# Side-chain changes in a nanobody directed at a Maricaulis CBS domain-containing protein

The target is a CBS domain-containing protein from Maricaulis, represented by this sequence: MQVKDIMTPNATTIQTGASLTRAAYLMRDANIGFIPVVDGKRLVGIITDRDIVIRAVADNRPATEKTVGDFMSDRPVCCQEDDDVNDVVRKMEKYRVRRLPVIDDNHTIVGVVALGDIAQRMSHAVSGELLSTVSRHGDLVA

The starting binder is a nanobody (VHH), numbered sequentially along its chain: DVQLQASGGGSVQAGGSLRLSCVASQNIFSRATLGWYRQVPGSQRERVALIWRNWVSYAGSVEGRFTISRDNAKNSIYLQMNNLKPEDSAVYYCRASFSKTYWGQGTQVTVSS

Predicted starting complex, target first:
Amino acid sequence: MQVKDIMTPNATTIQTGASLTRAAYLMRDANIGFIPVVDGKRLVGIITDRDIVIRAVADNRPATEKTVGDFMSDRPVCCQEDDDVNDVVRKMEKYRVRRLPVIDDNHTIVGVVALGDIAQRMSHAVSGELLSTVSRHGDLVA
Amino acid sequence: DVQLQASGGGSVQAGGSLRLSCVASQNIFSRATLGWYRQVPGSQRERVALIWRNWVSYAGSVEGRFTISRDNAKNSIYLQMNNLKPEDSAVYYCRASFSKTYWGQGTQVTVSS
Repeated sequence: MQVKDIMTPNATTIQTGASLTRAAYLMRDANIGFIPVVDGKRLVGIITDRDIVIRAVADNRPATEKTVGDFMSDRPVCCQEDDDVNDVVRKMEKYRVRRLPVIDDNHTIVGVVALGDIAQRMSHAVSGELLSTVSRHGDLVA
Repeated sequence: DVQLQASGGGSVQAGGSLRLSCVASQNIFSRATLGWYRQVPGSQRERVALIWRNWVSYAGSVEGRFTISRDNAKNSIYLQMNNLKPEDSAVYYCRASFSKTYWGQGTQVTVSS
């Protein structure tokens, strides 16, 4: 099972030069707390609602004066779309993250994968295997 | 056109190490996505490692054993391969992608049991 089979494709992204206010609007509109930061289409970082709160507030810097690039996480943890999901889970554990941006071979952002989505898909795979054994597949939970 | 020259392949016993190098004929590495791929006869090339700026990624089969790095001043990337296994035997190709994709000619790595 590959990451591209589970990831959220075409995830919301934000340019490194965008305002933190723009990032907050996107988080609200999409009901997300994690946005990949891009330069063009290439991944350069991530920004979270926690990044905005902690770094802008703790440093006493107005959000309207700084860009996403100034506040984004500079840790470059990501995965490839053709990676095996078990390897991605191990990476999430190693780096203590529950979400990773997903890139292609050109470092272009293609999606976001979350530990919860992996866990849910693995639970459905087990449930589906059990139901196939007892000849019930029309009642599978998506 | 950009030319890439890969070197550093050879024969080694299982558990050994090799370091591959790839030199570009032009200064494109600051803007390019760079990487190493490998191919066993009869198979498609598979990704081994990629680097863009300070982002790196590895195929699961090599993570923890291989390290990609670059030296922009020398227009070079490297692949340090440790704890080599017979399954790592292949022709290794470097790749640079910016506006076009450029491939090196390849360097043979052979790991004996």

Every structure and outcome described here comes from computational prediction, and none has been measured.

## F98->R

The first mutant replaces F98 in the binder's CDR3, which only grazes target R42, with arginine. The change is computed to be unfavorable, so the starting design remains the baseline. The mutant cannot be placed reliably on the target. One plausible reason is repulsion between the new positive charge and that of target R42.

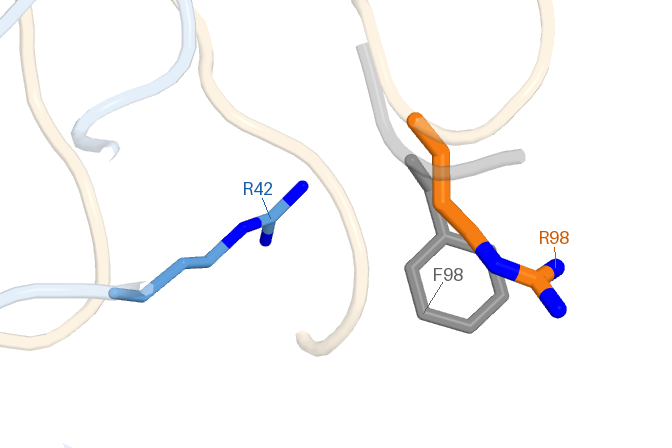
F98->R beside target R42, with the old side chain in gray, the new one in orange and the target residue in blue. Dashes in these pictures mark polar contacts in a single prediction; the text follows the consensus of the predictions, so the two can differ.

## S57->T

Binder S57, in CDR2, forms a hydrogen bond with target Q80. Threonine here is expected to enhance affinity, and this mutant becomes the baseline. T57 keeps the hydrogen bond and also rests against target C78 and Q80. Its extra methyl group probably adds surface contact while leaving the hydroxyl free to do the same job.

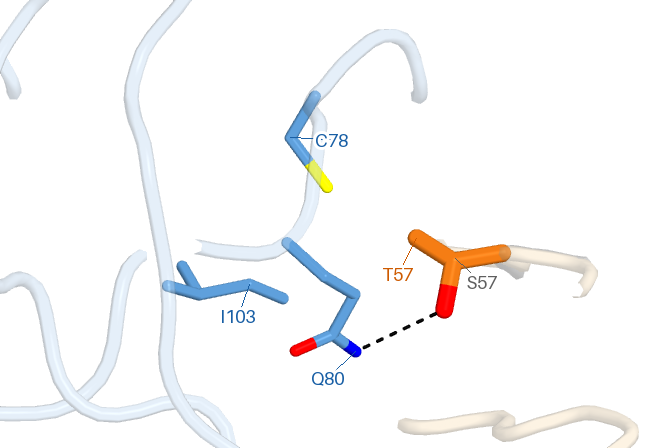
S57->T with target C78, Q80 and I103.

## R53->V

Valine is substituted for R53, a CDR2 residue that forms a salt bridge with target D39. The mutant is inferior by the score, and arginine is retained. V53 makes no consistent contact with the target, presumably because a short, neutral side chain has neither the reach nor the charge to pair with the aspartate.

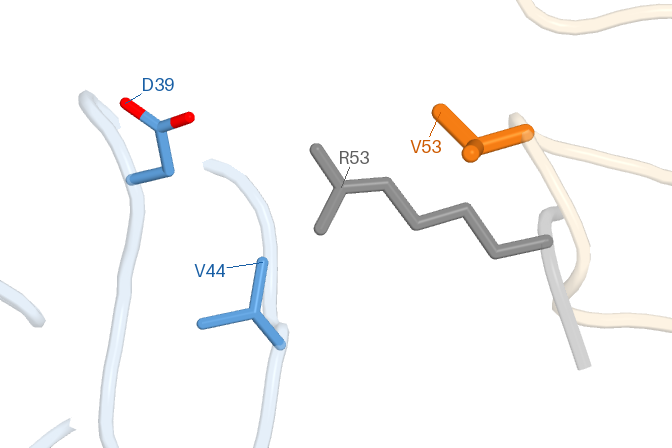
R53->V with target D39 and V44.

## T33->S

In CDR1, binder T33 lies against target N106 and hydrogen-bonds to its backbone. Changing it to serine is predicted to be severely damaging, and the baseline stands. No dependable binding arrangement emerges. Since serine keeps the hydroxyl and lacks only a methyl group, the result suggests that threonine's branched shape matters here.

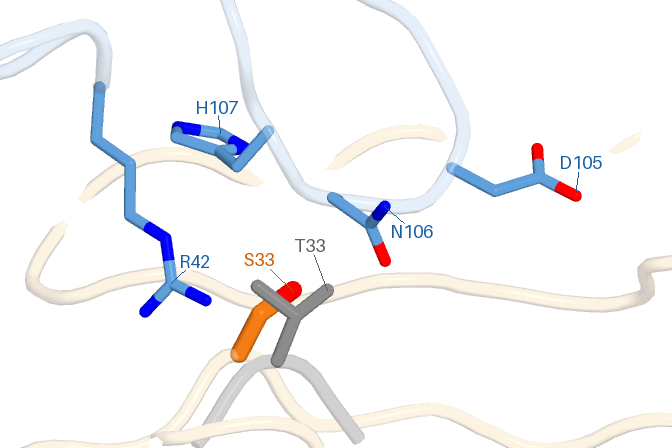
T33->S with target R42, D105, N106 and H107.

## R95->S

This mutant puts serine in place of CDR3 residue R95, which hydrogen-bonds to target N106 and to the backbone of target D105. The change is expected to hurt and is not kept. The position of the nanobody on the target becomes uncertain, and serine is probably too short to reach either partner.

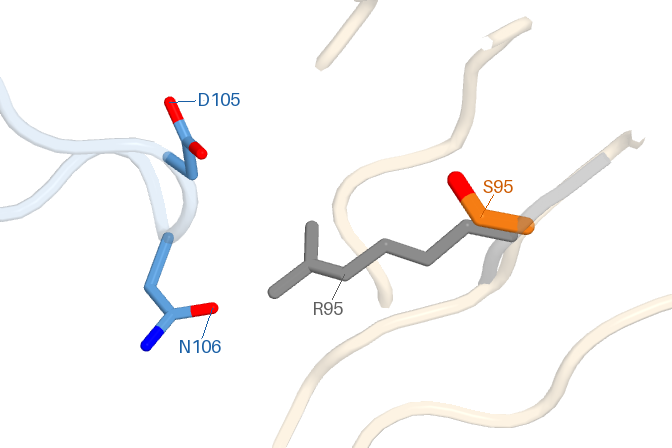
R95->S with target D105 and N106.

## W52->P

Proline replaces W52, a CDR2 residue that lies across target R42, L43, V44 and H107. This is expected to reduce affinity sharply, so tryptophan stays. The complex can no longer be modelled with confidence. Proline removes a broad aromatic surface and may also distort the binder's backbone, two effects that this mutant cannot separate.

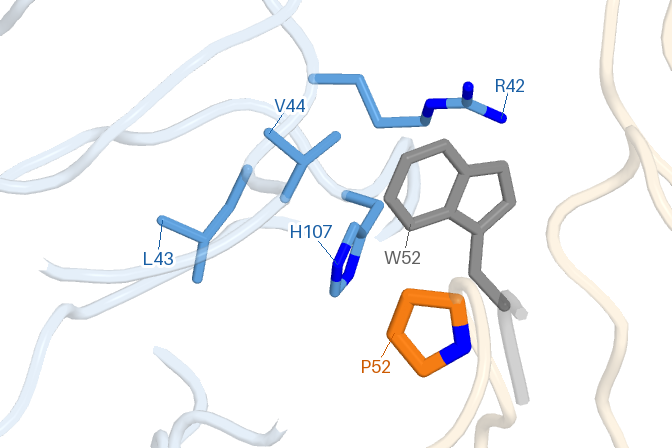
W52->P with target R42, L43, V44 and H107.

## T33->V

Binder T33, which touches target N106 and hydrogen-bonds to its backbone, is now changed to valine. The change is predicted to be advantageous and joins T57 in the baseline. V33 still sits against target N106, although the hydrogen bond is gone, and binder W55 loses a contact with target R75. The contacts alone do not explain the gain. Valine has nearly the shape of threonine, so the contrast with serine suggests that a branch at the beta carbon is worth more than a hydroxyl.

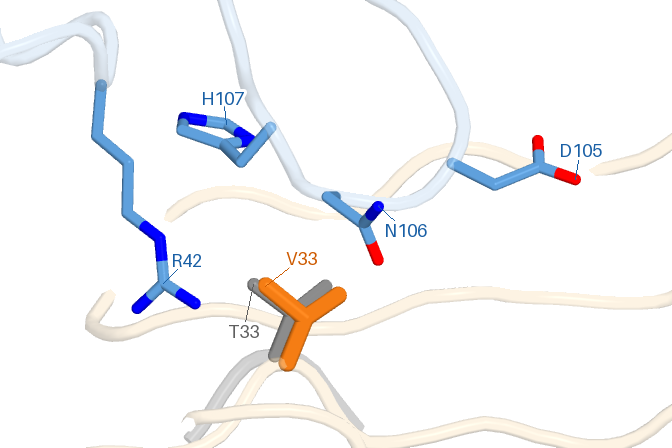
T33->V with target R42, D105, N106 and H107.

## L50->E

L50, in the binder's CDR2, rests against target D105. Glutamate at this position is computed to be strongly unfavorable, and leucine is retained. E50 still touches target D105 and adds a hydrogen bond to target Q80. Elsewhere, binder R95 gains a salt bridge with D105, while binder framework residue Y37 loses its hydrogen bond to it. The cost of partly burying a carboxylate beside another acidic group probably outweighs the new interactions.

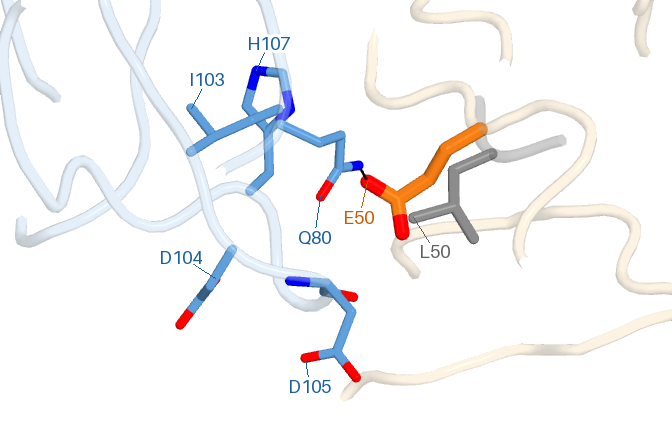
L50->E with target Q80, I103, D104, D105 and H107.

## R95->K

In the current baseline, binder R95 lies along target D105 and hydrogen-bonds to both the D105 backbone and target N106. A mutant with lysine here is inferior by the score and is set aside. K95 keeps only the bond to the D105 backbone. Positive charge alone therefore seems insufficient: arginine's flat guanidinium group can engage both target residues in a way that neither lysine nor serine appears to reproduce.

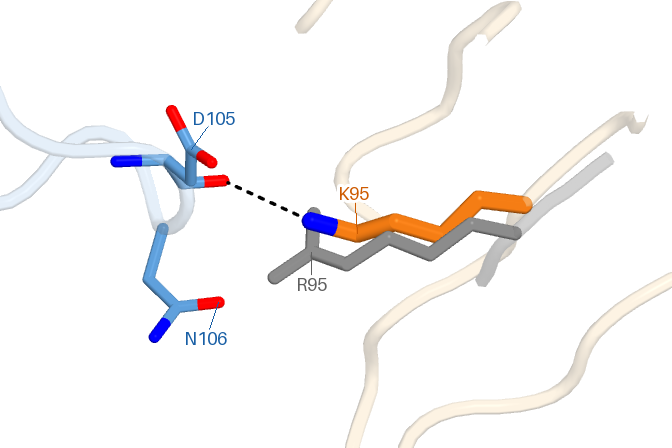
R95->K with target D105 and N106.

## V33->H

Histidine takes the place of binder V33, which contacts target N106. The change is expected to hurt considerably, leaving the baseline as it is. The prediction yields no trustworthy placement of the mutant. An imidazole ring is likely too bulky, or the wrong shape, for a space that accommodates valine and threonine.

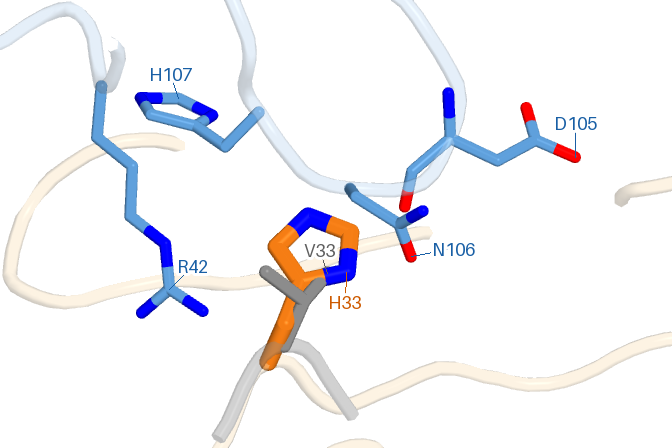
V33->H with target R42, D105, N106 and H107.

## F98->D

Binder F98, with its marginal contact to target R42, is changed to aspartate. This mutant is superior by the score, and D98 is carried forward with V33 and T57. The aspartate likewise only brushes target R42, so no new contact accounts for the improvement. Longer-range attraction to the arginine is a reasonable inference, and it agrees with the unfavorable prediction for a positive charge at the same position.

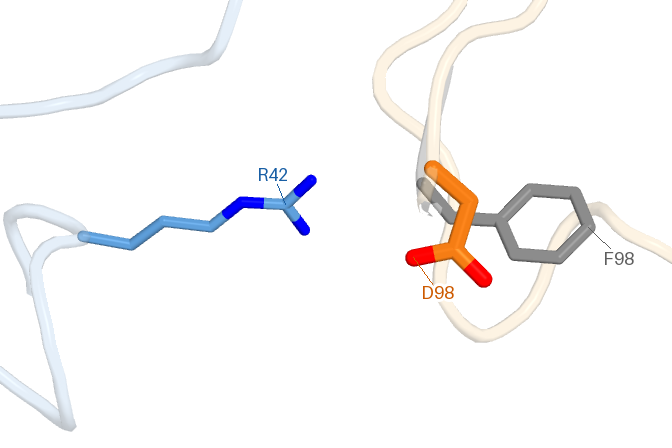
F98->D with target R42.

## V33->D

Aspartate is introduced at binder V33, the CDR1 neighbor of target N106. A large reduction in affinity is expected, and valine remains. The mutant has no well-defined arrangement on the target. Aspartate lacks the beta branch and brings a charge that is probably costly to remove from water at this site.

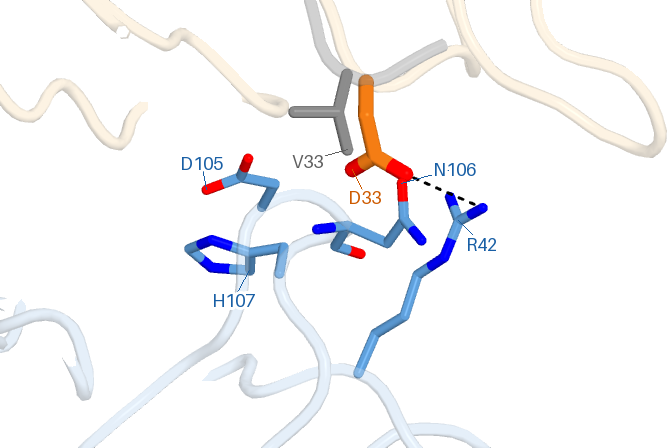
V33->D with target R42, D105, N106 and H107.

## S97->I

CDR3 residue S97, a hydrogen-bonding partner of target N106, becomes isoleucine. The change is predicted to be highly damaging and is not adopted. Its contacts cannot be assigned, because the modelled complex is unreliable. Isoleucine has no hydroxyl to preserve the bond, and its greater bulk may crowd the asparagine.

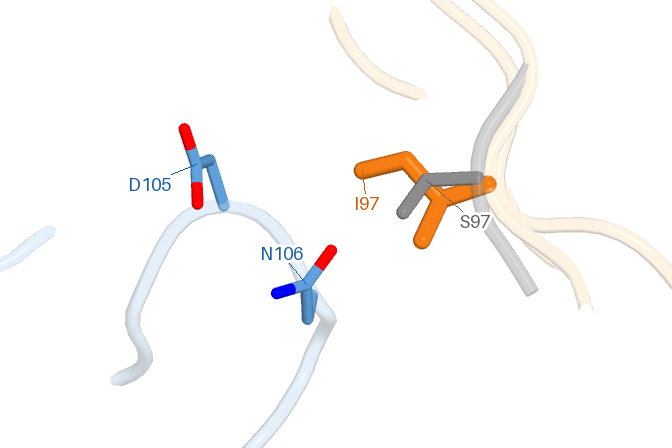
S97->I, superimposed on the earlier design's pose, with target D105 and N106.

## V33->A

This mutant shortens binder V33, which sits against target N106, to alanine. It is far inferior by the score, so the baseline keeps valine. A33 still touches target N106. Binder Y37 gains contact with target D105 and binder S97 gains a backbone hydrogen bond to target R42, while binder W55 loses contact with target V77. These shifts do not readily explain so large a decline. As with serine, the smaller side chain probably underfills the space.

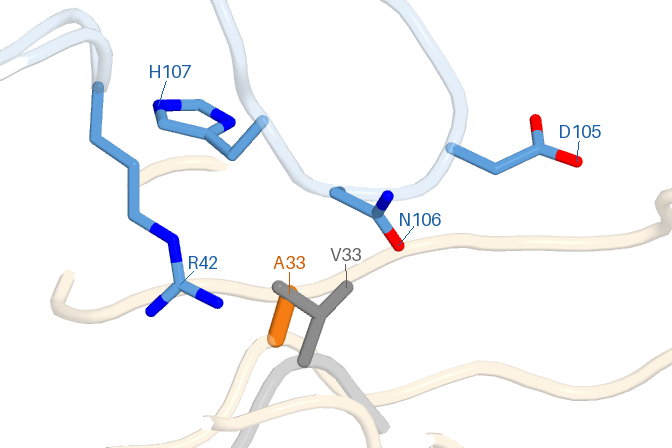
V33->A with target R42, D105, N106 and H107.

## L50->K

Lysine replaces binder L50, next to target D105. The change is computed to be markedly unfavorable and is discarded. K50 maintains contact with D105 and hydrogen-bonds to target Q80 and the backbone of target D104. Binder framework residue R47 gains a salt bridge with D105, but binder T57 loses both its hydrogen bond and its packing with Q80. Because both charges fare poorly at position 50, the likely problem is burying a charged group and disturbing the neighboring interactions.

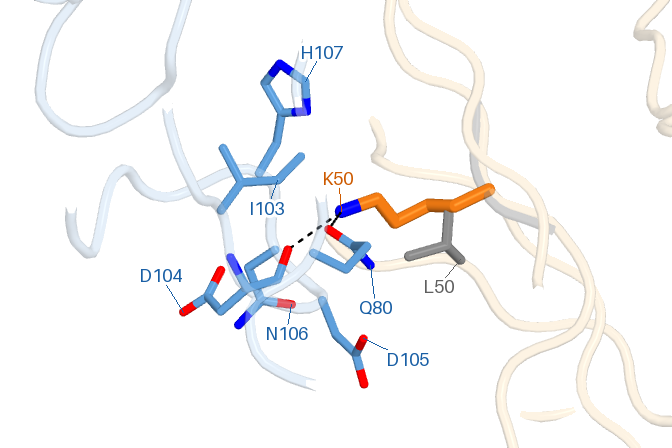
L50->K with target Q80, I103, D104, D105, N106 and H107.

## T33->V/S57->T/F98->D

The best design overall combines the three retained changes and has this sequence: DVQLQASGGGSVQAGGSLRLSCVASQNIFSRAVLGWYRQVPGSQRERVALIWRNWVTYAGSVEGRFTISRDNAKNSIYLQMNNLKPEDSAVYYCRASDSKTYWGQGTQVTVSS

It is far superior to the starting nanobody by the score, although its interface is predicted with only moderate confidence.

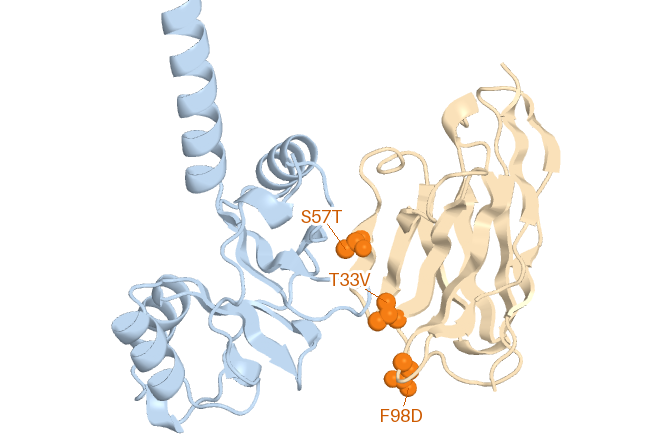
The whole final complex, with the target in pale blue, the binder in pale orange and the side chains of T33->V/S57->T/F98->D as orange spheres.

The predictions favor a binder that fits closely around the target loop containing D105, N106 and H107. They prefer a compact, beta-branched side chain at binder position 33, with valine ahead of threonine, and a nonpolar leucine at 50. Arginine at 95 and a small, hydroxyl-bearing serine at 97 supply hydrogen bonds to the same loop.

Nearby, the favored binder has a broad tryptophan at 52 over target R42, V44 and H107, an arginine at 53 paired with target D39, a threonine at 57 against target Q80, and an aspartate at 98 near target R42. Other binder residues contribute to the modelled interface but are untested. W55 covers target L43 to G45, R75 to C78 and H107, and R47 pairs with target D82 and D83. Y37 hydrogen-bonds to target D105, and R31 makes a backbone hydrogen bond to target R42.

The predictions disfavor either charge at binder position 50, a positive charge at 98, a bulky hydrophobic residue at 97, proline at 52, and smaller, aromatic or acidic residues at 33, as well as loss of the arginine at 53 or 95. Around this target loop, they appear to reward a well-fitting side chain more than additional polar contacts.